# Interface substitutions in a nanobody designed against an ArsR-family regulator

The target was an ArsR-family transcriptional regulator from Desulfovibrio vulgaris, possibly one domain of the full protein. The site spanned helical, loop and strand segments, and the binder was a 119-residue nanobody. All structures and effects described here are a model's predictions, plausible but untested by experiment.

Target sequence: MDTTTQHIEKQAQLFKALGHPSRLRMVHFLKGGARCVCELQELIGSDMSTVSRHLSVLKNAKIVKDEKKGTNVYYSLALPCLSAFLECTYDTPFRRKCCVESMGIANGNQEVEG

Starting nanobody sequence: EVQLVESGGGLVQPGGSLRLSCAASGFDFYYFNMSWVRQAPGKGLEWVSYINFSGKTTNYADSVKGRFTISRDNSKNTLYLQMNSLRAEDTASYYCARIESPDGKITVWGQGTLVTVSS

Here is the predicted structure of the unmutated complex.
């Protein structure tokens, strides 16, 4: 399997891990720094087993990392640039500006609205 | 642009009250823990109060406990500090601060609002 195919497969695994509302909320929450599991549970409002499963999915995809500090386990972003990408996908005027600048004008007369 | 804008400061007599507001913009306010800090003329920064992202956990410096109340309205992206029973020693510039977890480092703060407690 060549290097490009390996990168595409890892990228697909990353997007699959992000494909859940609770996990996306956790990623946005971690923009504010490392959080204990208790804060992540407070954010999501689910039982601890559900929160732990989501964290495992994110950790296995290398989106988050954990660290013990004393008696507590803290989670933080392993991909800090991810938050900026996710914000670019918001349905807001900022998102539209971001996408127009990335595309340039090469295909402007061929673009379909929407 | 990430911004914190404080307001509500002014001149007040001892025993009086003021309510400070802090309008947040340019970031997802809901996801951040927040603090108020103050700086009296000629002195260093003093932490005043803390509130977590949901508003369920608050903490206060001993010097203001029982007199000040921190709160937030996440639907309005606004942090508040209700200051009651003000004393001359509360005279300071008050700053709204966005807190990084877990070390509590301030990454964003505003220009401050001046509170003067004087007869």
């Amino acid at each position: 399997m060549d290097t490009t195919t390996q990168h595409i497969e890892k990228q697909a695994q990353l997007f699959k891990a992000l494909g859940h509302p609770s996990r996306l909320r956790m990623v946005h929450f971690l923009k504010g720094g490392a959080r204990c599991v208790c804060e992540l549970q407070e954010l999501i409002g689910s039982d601890m087993s559900t929160v732990s499963r989501h964290l495992s999915v994110l950790k296995n995809a290398k989106i988050v990392k954990d660290e013990k500090k004393g008696t507590n386990v803290y989670y933080s972003l392993a991909l800090p640039c991810l938050s900026a990408f996710l914000e670019c996908t918001y349905d807001t005027p900022f998102r539209r500006k971001c996408c127009v600048e990335s595309m340039g004008i090469a295909n402007g007369n061929q673009e379909v609205e929407g | 642009e990430v911004q914190l804008v404080e307001s509500g400061g002014g001149l007040v007599q001892p025993g009086g009250s003021l309510r400070l507001s802090c309008a947040a913009s340019g970031f997802d306010f809901y996801y951040f823990n927040m603090s108020w800090v103050r700086q009296a003329p000629g002195k260093g920064l003093e932490w005043v109060s803390y509130i977590n992202f949901s508003g369920k956990t608050t903490n206060y410096a001993d010097s203001v406990k029982g007199r000040f109340t921190i709160s937030r309205d996440n639907s309005k992206n606004t942090l508040y500090l209700q200051m009651n029973s003000l004393r001359a020693e509360d005279t300071a510039s008050y700053y709204c601060a966005r807190i990084e977890s877990p070390d509590g480092k301030i990454t964003v703060w505003g220009q401050g609002t001046l509170v003067t407690v004087s007869s």

Residues are numbered sequentially along each chain, without an antibody numbering scheme. The nanobody's binding loops, CDR1, CDR2 and CDR3, initially faced target residues including Phe29, Glu42 and Leu43 in helices, Ala34 and Arg35 in a loop, and Tyr74 in a strand. Each design was made from and compared with the working design, the best obtained up to that point.

## Design 1: positions 53 and 102

The binder received tyrosine in place of Phe53 (CDR2), which lay against target Phe29, Glu42 and Leu43, and serine in place of Pro102 (CDR3), which rested on target Ala34 and Tyr74.

This design came out far behind in the prediction, with no reliable pose. An added hydroxyl may have suited the largely nonpolar patch poorly, or serine may have offered too little packing surface.

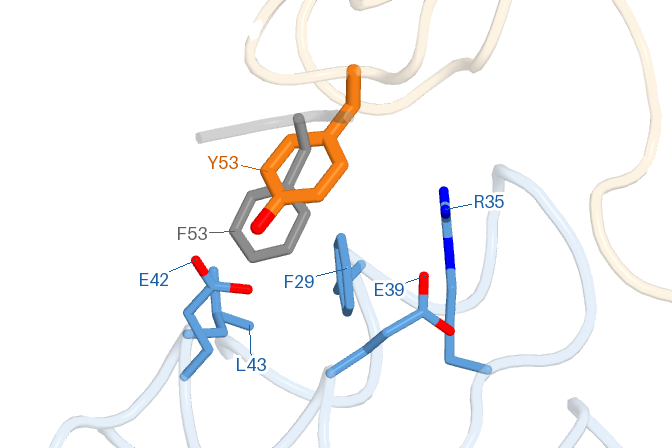
Tyrosine in place of Phe53 near target Phe29, Glu42 and Leu43, with the old side chain gray, the new one orange and target residues blue. Each close-up shows one of several predicted models, with close polar atoms joined by dashes; the text goes by what most predictions agree on, which may be fewer bonds.

## Design 2: positions 31, 32 and 53

Serine was introduced in place of Tyr31, tryptophan in place of Phe32 and lysine in place of Phe53. In CDR1, Tyr31 contacted target His28, Phe29 and Leu43 and made a backbone hydrogen bond to Arg35, while Phe32 met target Lys31 and Gly32. Phe53 shared the Phe29 and Leu43 patch.

Predicted affinity was much lower, and the binder could not be placed with confidence. Removing both rings from target Phe29 plausibly dismantled a hydrophobic cluster.

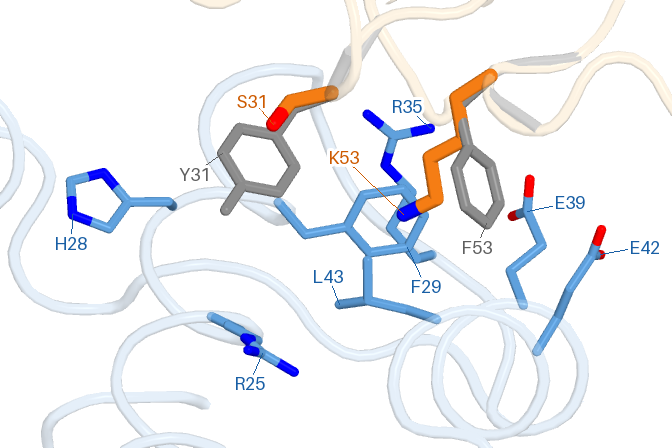
Serine in place of Tyr31 and lysine in place of Phe53, overlaid on the earlier pose near target His28, Phe29 and Leu43.

## Design 3: positions 56 and 101

This design carried serine in place of Lys56 (CDR2), which only grazed target Glu42, and leucine in place of Ser101 (CDR3). Ser101 formed backbone-to-backbone hydrogen bonds with target Gly32 and Ala34 and lay against Gly33 and Arg35.

The pair was computed to be strongly unfavorable and gave no dependable complex. Leucine may have been too bulky for such a close backbone approach, although loss of the lysine's charge could also have mattered.

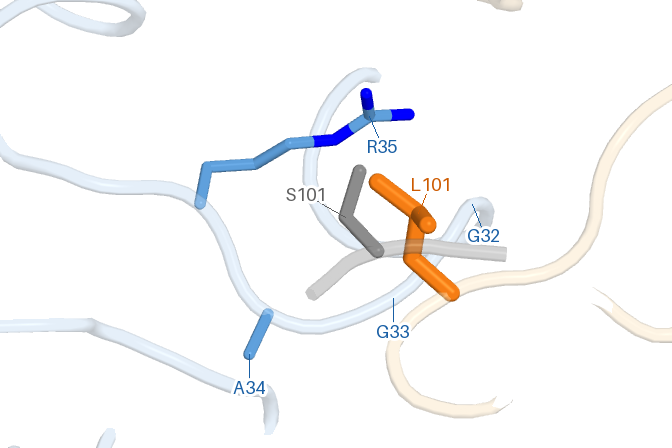
Leucine in place of Ser101 beside target Gly32, Gly33, Ala34 and Arg35.

## Design 4: positions 30, 31 and 53

The substitutions were arginine in place of Tyr30 (CDR1), lysine in place of Tyr31 and leucine in place of Phe53. All three original rings touched target Leu43, and the latter two also touched Phe29.

The design underperformed badly in silico, leaving its pose uncertain. Flexible cations and a smaller aliphatic group were probably poor replacements for rings on this nonpolar surface.

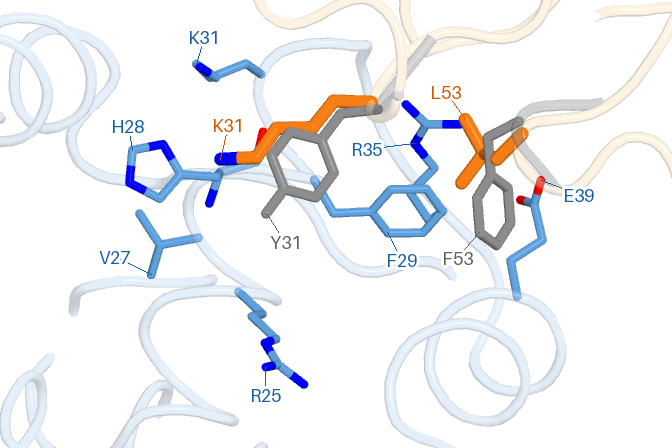
Lysine in place of Tyr31 and leucine in place of Phe53, overlaid on the earlier pose near target His28, Phe29 and Arg35.

## Design 5: positions 56, 101 and 102

Asparagine in place of the peripheral Lys56 accompanied valine in place of Ser101 and methionine in place of Pro102. The two original CDR3 residues followed the target loop around Ala34, with the proline reaching Tyr74.

The prediction put this design far behind, without a credible binding mode. Branched valine might have crowded the target loop, and removing proline might have loosened CDR3.

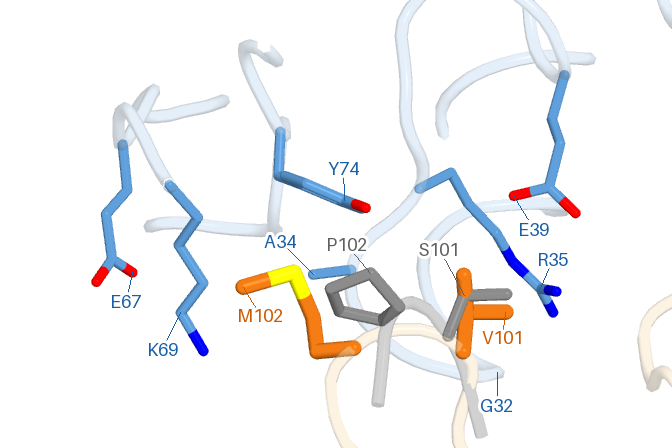
Valine in place of Ser101 and methionine in place of Pro102 near target Ala34, Arg35 and Tyr74.

## Design 6: positions 28, 33 and 101

The binder took tyrosine in place of Asp28, isoleucine in place of Asn33 (both CDR1) and lysine in place of Ser101. Asp28 formed a salt bridge with target Lys31 and a hydrogen bond to Tyr90, but sat near the like-charged Glu87. Asn33 brushed target Arg35 and Glu39, and Ser101 bonded to the target loop's backbone.

Predicted affinity fell sharply, and no convincing pose emerged. Lysine beside target Arg35 could have added both crowding and repulsion, though the other substitutions may have contributed.

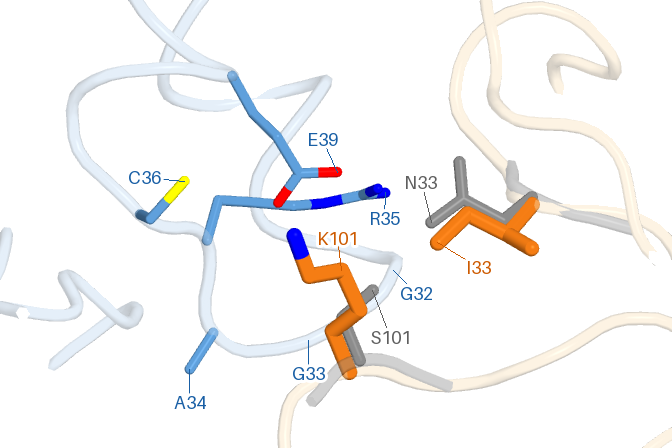
Lysine in place of Ser101 and isoleucine in place of Asn33, overlaid on the earlier pose near target Ala34, Arg35 and Glu39.

## Design 7: positions 32, 54 and 100

Tyrosine was used in place of Phe32, glutamate in place of Ser54 (CDR2) and asparagine in place of Glu100 (CDR3). Phe32 lay on target Lys31 and Gly32, Glu100 skimmed the same stretch, and Ser54 hydrogen-bonded to target Glu42.

The combination was computed to be highly unfavorable, with the complex left ill-defined. One likely cause was the exchange of a hydrogen-bond donor for a negative charge facing target Glu42.

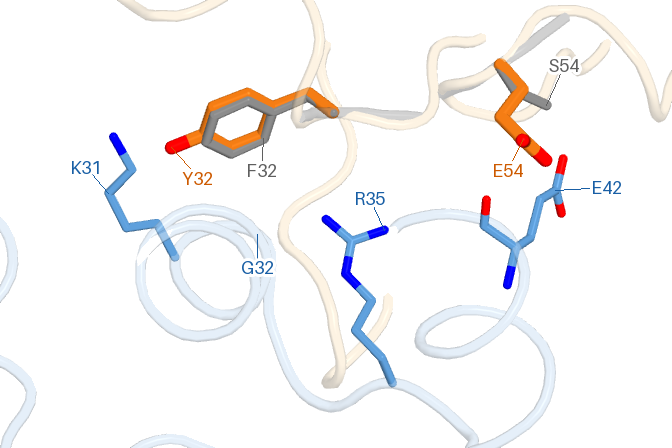
Tyrosine in place of Phe32 and glutamate in place of Ser54, overlaid on the earlier pose near target Lys31, Gly32 and Glu42.

## Design 8: position 102

The sole substitution was glycine in place of Pro102, whose ring contacted target Ala34 and Tyr74.

It underperformed in silico and yielded no trustworthy pose, so the starting sequence remained the working design. Glycine presumably gave up both packing surface and backbone restraint.

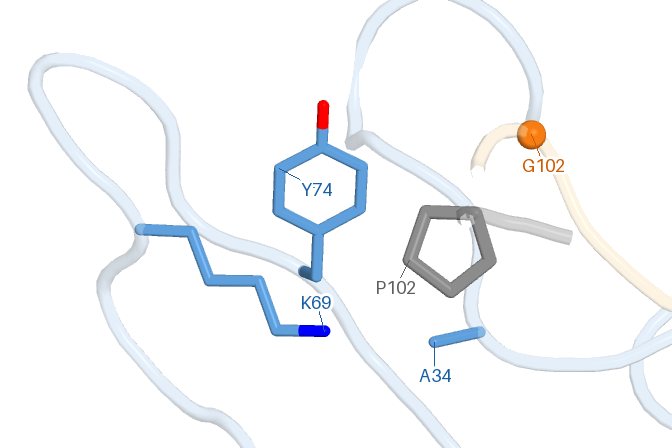
Glycine in place of Pro102, overlaid on the earlier pose near target Ala34, Lys69 and Tyr74.

## Design 9: position 102

Here the binder carried tyrosine in place of Pro102, again at the contact with target Ala34 and Tyr74.

Predicted affinity was higher, and this became the working design. Tyr102 kept those contacts and extended to target Glu67 and Lys69, with a hydrogen bond to Glu67 and a backbone hydrogen bond to Lys69. A long, hydroxyl-tipped ring apparently suited this mixed nonpolar and charged surface.

Elsewhere, binder Asn33 and Ser101 gained hydrogen bonds to target Glu39, and Phe53 packed against it. Binder Asp28 lost its bonds to target Lys31 and Tyr90, and Phe32 left Lys31, suggesting that the nanobody had shifted.

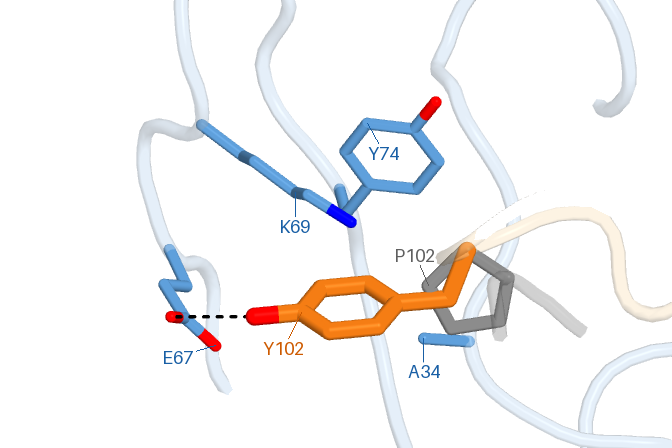
Tyrosine in place of Pro102 with target Ala34, Glu67, Lys69 and Tyr74.

## Design 10: position 102

This design had histidine in place of Tyr102, which spanned target Ala34, Glu67, Lys69 and Tyr74.

It came out behind in the prediction, and tyrosine was retained. His102 reached only Ala34 and Tyr74. Binder Ser101 gained packing on target Arg35, while Phe53 lost contact with Glu39. The shorter ring seemed unable to reproduce tyrosine's hydrogen bonding.

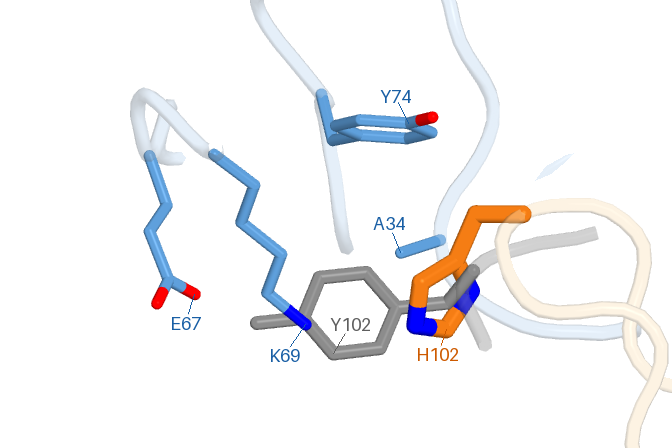
Histidine in place of Tyr102 with target Ala34, Glu67, Lys69 and Tyr74.

## Design 11: positions 52, 53 and 102

Leucine in place of Asn52 (CDR2) was combined with tyrosine in place of Phe53 and leucine in place of Tyr102. Asn52 hydrogen-bonded to target Glu42, Phe53 covered Phe29, Glu39, Glu42 and Leu43, and Tyr102 bonded to Glu67 and Lys69.

Predicted affinity was far lower, and the model settled on no reliable arrangement. Neither leucine side chain could donate a hydrogen bond, which may have left target Glu42 and Glu67 less well satisfied.

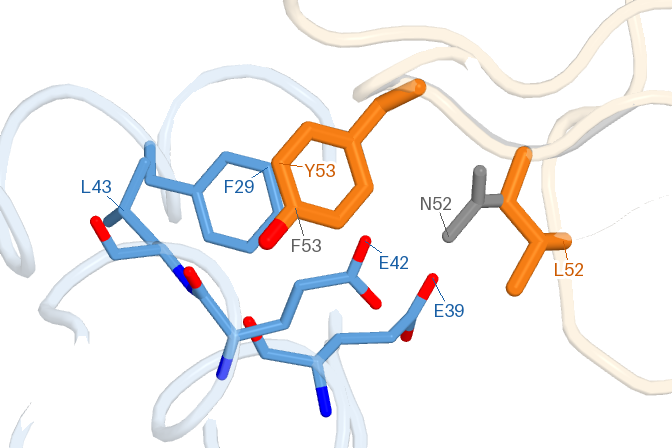
Tyrosine in place of Phe53 and leucine in place of Asn52, overlaid on the earlier pose near target Phe29, Glu42 and Leu43.

## Design 12: positions 33, 100 and 103

The substitutions were histidine in place of Asn33, aspartate in place of Glu100 and threonine in place of Asp103 (CDR3). Asn33 hydrogen-bonded to target Glu39, whereas Glu100 and Asp103 made only marginal contact with target Gly32 and Lys69, respectively.

The design outperformed its parent in silico, and all three substitutions entered the working design. His33 preserved the hydrogen bond and added packing on Glu39, while Asp100 and Thr103 stayed marginal. A ring that both donates and packs offered a possible explanation, but its effect was not isolated.

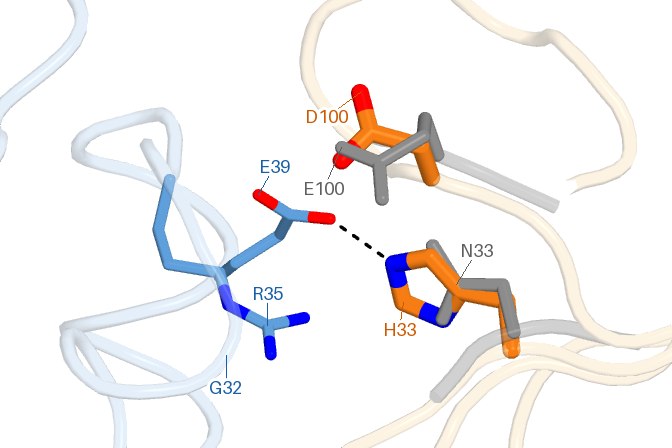
Histidine in place of Asn33 and aspartate in place of Glu100 near target Gly32, Arg35 and Glu39.

## Design 13: positions 32, 100 and 102

The binder received tyrosine in place of Phe32, serine in place of Asp100 and proline in place of Tyr102. Phe32 rested on target Gly32, Asp100 grazed it, and Tyr102 bridged Ala34, Glu67, Lys69 and Tyr74.

This set came out far behind in the prediction. Contacts at binder positions 32 and 100 were unchanged, but Pro102 touched only target Tyr74, and Ser101 lost its bond to Glu39. Binder Asp28 regained target Lys31 and Tyr90, and Tyr31 packed on Leu43. These gains apparently could not offset the CDR3 losses.

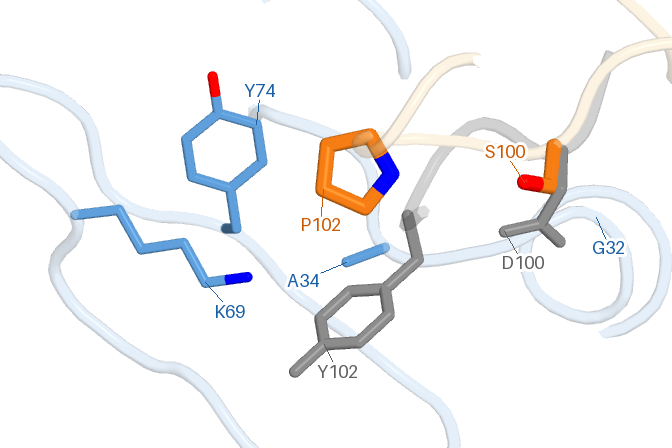
Proline in place of Tyr102 and serine in place of Asp100, with the old binder overlaid on the new pose near target Gly32, Ala34 and Tyr74.

## Design 14: positions 32, 33 and 53

Leucine was introduced in place of Phe32, lysine in place of His33 and isoleucine in place of Phe53. The original rings contacted target Gly32, Glu39 and the Phe29 patch, respectively, with His33 also forming a hydrogen bond.

The design underperformed by a wide margin in silico and could not be positioned reliably. Any attraction between lysine and target Glu39 was perhaps outweighed by the loss of flat packing surfaces.

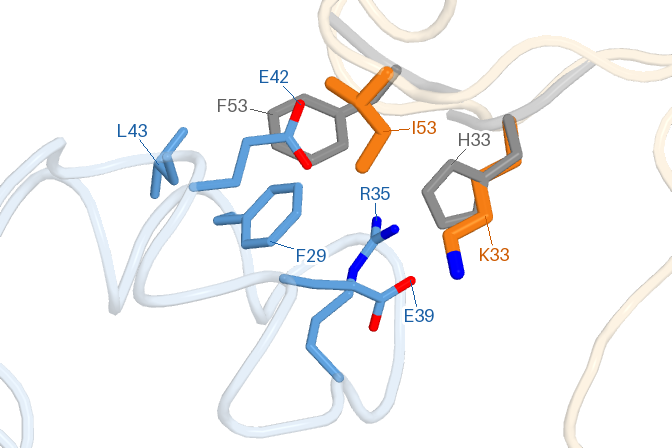
Isoleucine in place of Phe53 and lysine in place of His33, overlaid on the earlier pose near target Phe29, Glu39 and Leu43.

## Design 15: position 32

The only change was threonine in place of Phe32, which lay over target Gly32.

It was computed to be unfavorable, and phenylalanine was kept. Thr32 made no persistent target contact. Glycine leaves its backbone exposed, and a broad ring could probably cover it where a short side chain could not.

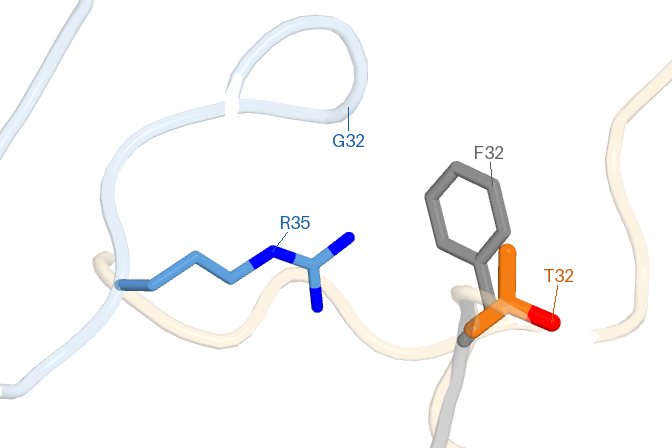
Threonine in place of Phe32 near target Gly32 and Arg35.

## Design 16: positions 30 and 54

This design combined glutamate in place of Tyr30, which touched target Leu43, with threonine in place of Ser54, which hydrogen-bonded to target Glu42.

The pair came out ahead in the prediction and was carried into the working design. Thr54 kept the hydrogen bond and also packed on Glu42, whereas Glu30 had no stable target contact. Threonine's extra methyl group may have helped, but the two effects were not separated, and the contacts suggested no benefit from glutamate.

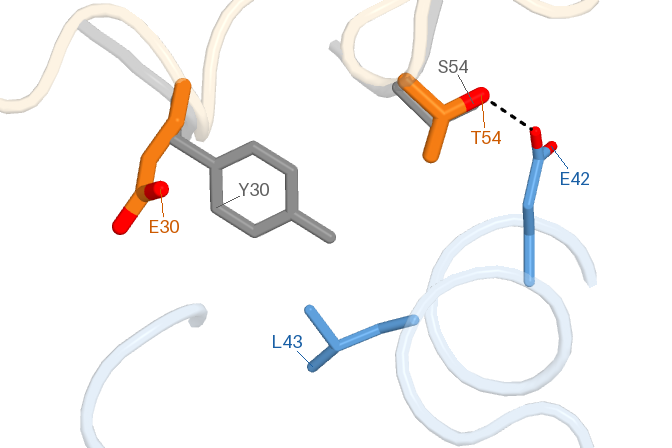
Threonine in place of Ser54 and glutamate in place of Tyr30 near target Glu42 and Leu43.

## Design 17: positions 101 and 102

The binder took glycine in place of Ser101, by now hydrogen-bonded to target Arg35 and Glu39, and asparagine in place of Tyr102, which reached Ala34, Glu67, Lys69 and Tyr74.

Predicted affinity dropped steeply, and neither substitution was kept. Gly101 made a backbone-to-backbone hydrogen bond with target Gly32, Asn102 touched Gly33 and bonded to the Ala34 backbone, and Asp28 recovered its salt bridge with target Lys31. CDR3 thus still met the target loop, but losing the strand contacts and serine's hydrogen bonds probably cost more.

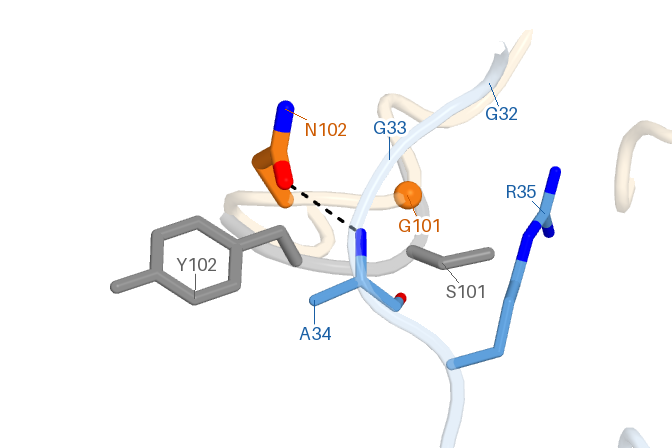
Asparagine in place of Tyr102 and glycine in place of Ser101, with the old binder overlaid on the new pose near target Gly32, Gly33, Ala34 and Arg35.

## The final design and the target's predicted preferences

Design 16 was the best overall, far ahead of the start in the prediction and with a confidently modelled interface. It differed from the starting nanobody by Glu30, His33, Thr54, Asp100, Tyr102 and Thr103.

Final nanobody sequence: EVQLVESGGGLVQPGGSLRLSCAASGFDFEYFHMSWVRQAPGKGLEWVSYINFTGKTTNYADSVKGRFTISRDNSKNTLYLQMNSLRAEDTASYYCARIDSYTGKITVWGQGTLVTVSS

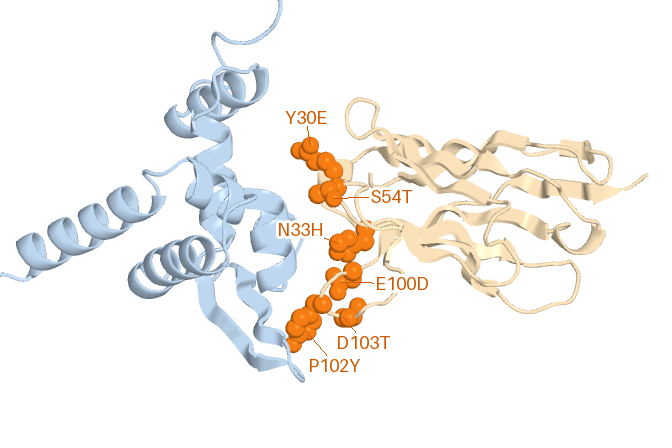
The final complex, with the target pale blue, the binder pale orange and side chains that differ from the start shown as orange spheres.

The predictions favored aromatic packing combined with neutral hydrogen-bond donors facing the target's glutamates. The clearest evidence came from single substitutions. At binder position 102, tyrosine outperformed proline and histidine, packing on target Ala34 and Tyr74 while bonding to Glu67 and Lys69. At position 32, phenylalanine was preferred to threonine over target Gly32.

Support for the other positions came from combined substitutions and was less certain. The favored binder kept Tyr31 and Phe53 on target Phe29, with Phe53 also covering Leu43. His33 and a small, polar Ser101 engaged target Glu39, the serine also bonding to Arg35, while Asn52 and Thr54 bonded to Glu42. Binder Tyr30's packing and Asp28's salt bridge appeared dispensable.

The predictions argued against shortening binder residues 32 or 102 and, more tentatively, against replacing Tyr31 or Phe53, enlarging Ser101, or presenting an acidic or purely nonpolar side chain where a donor met target Glu42.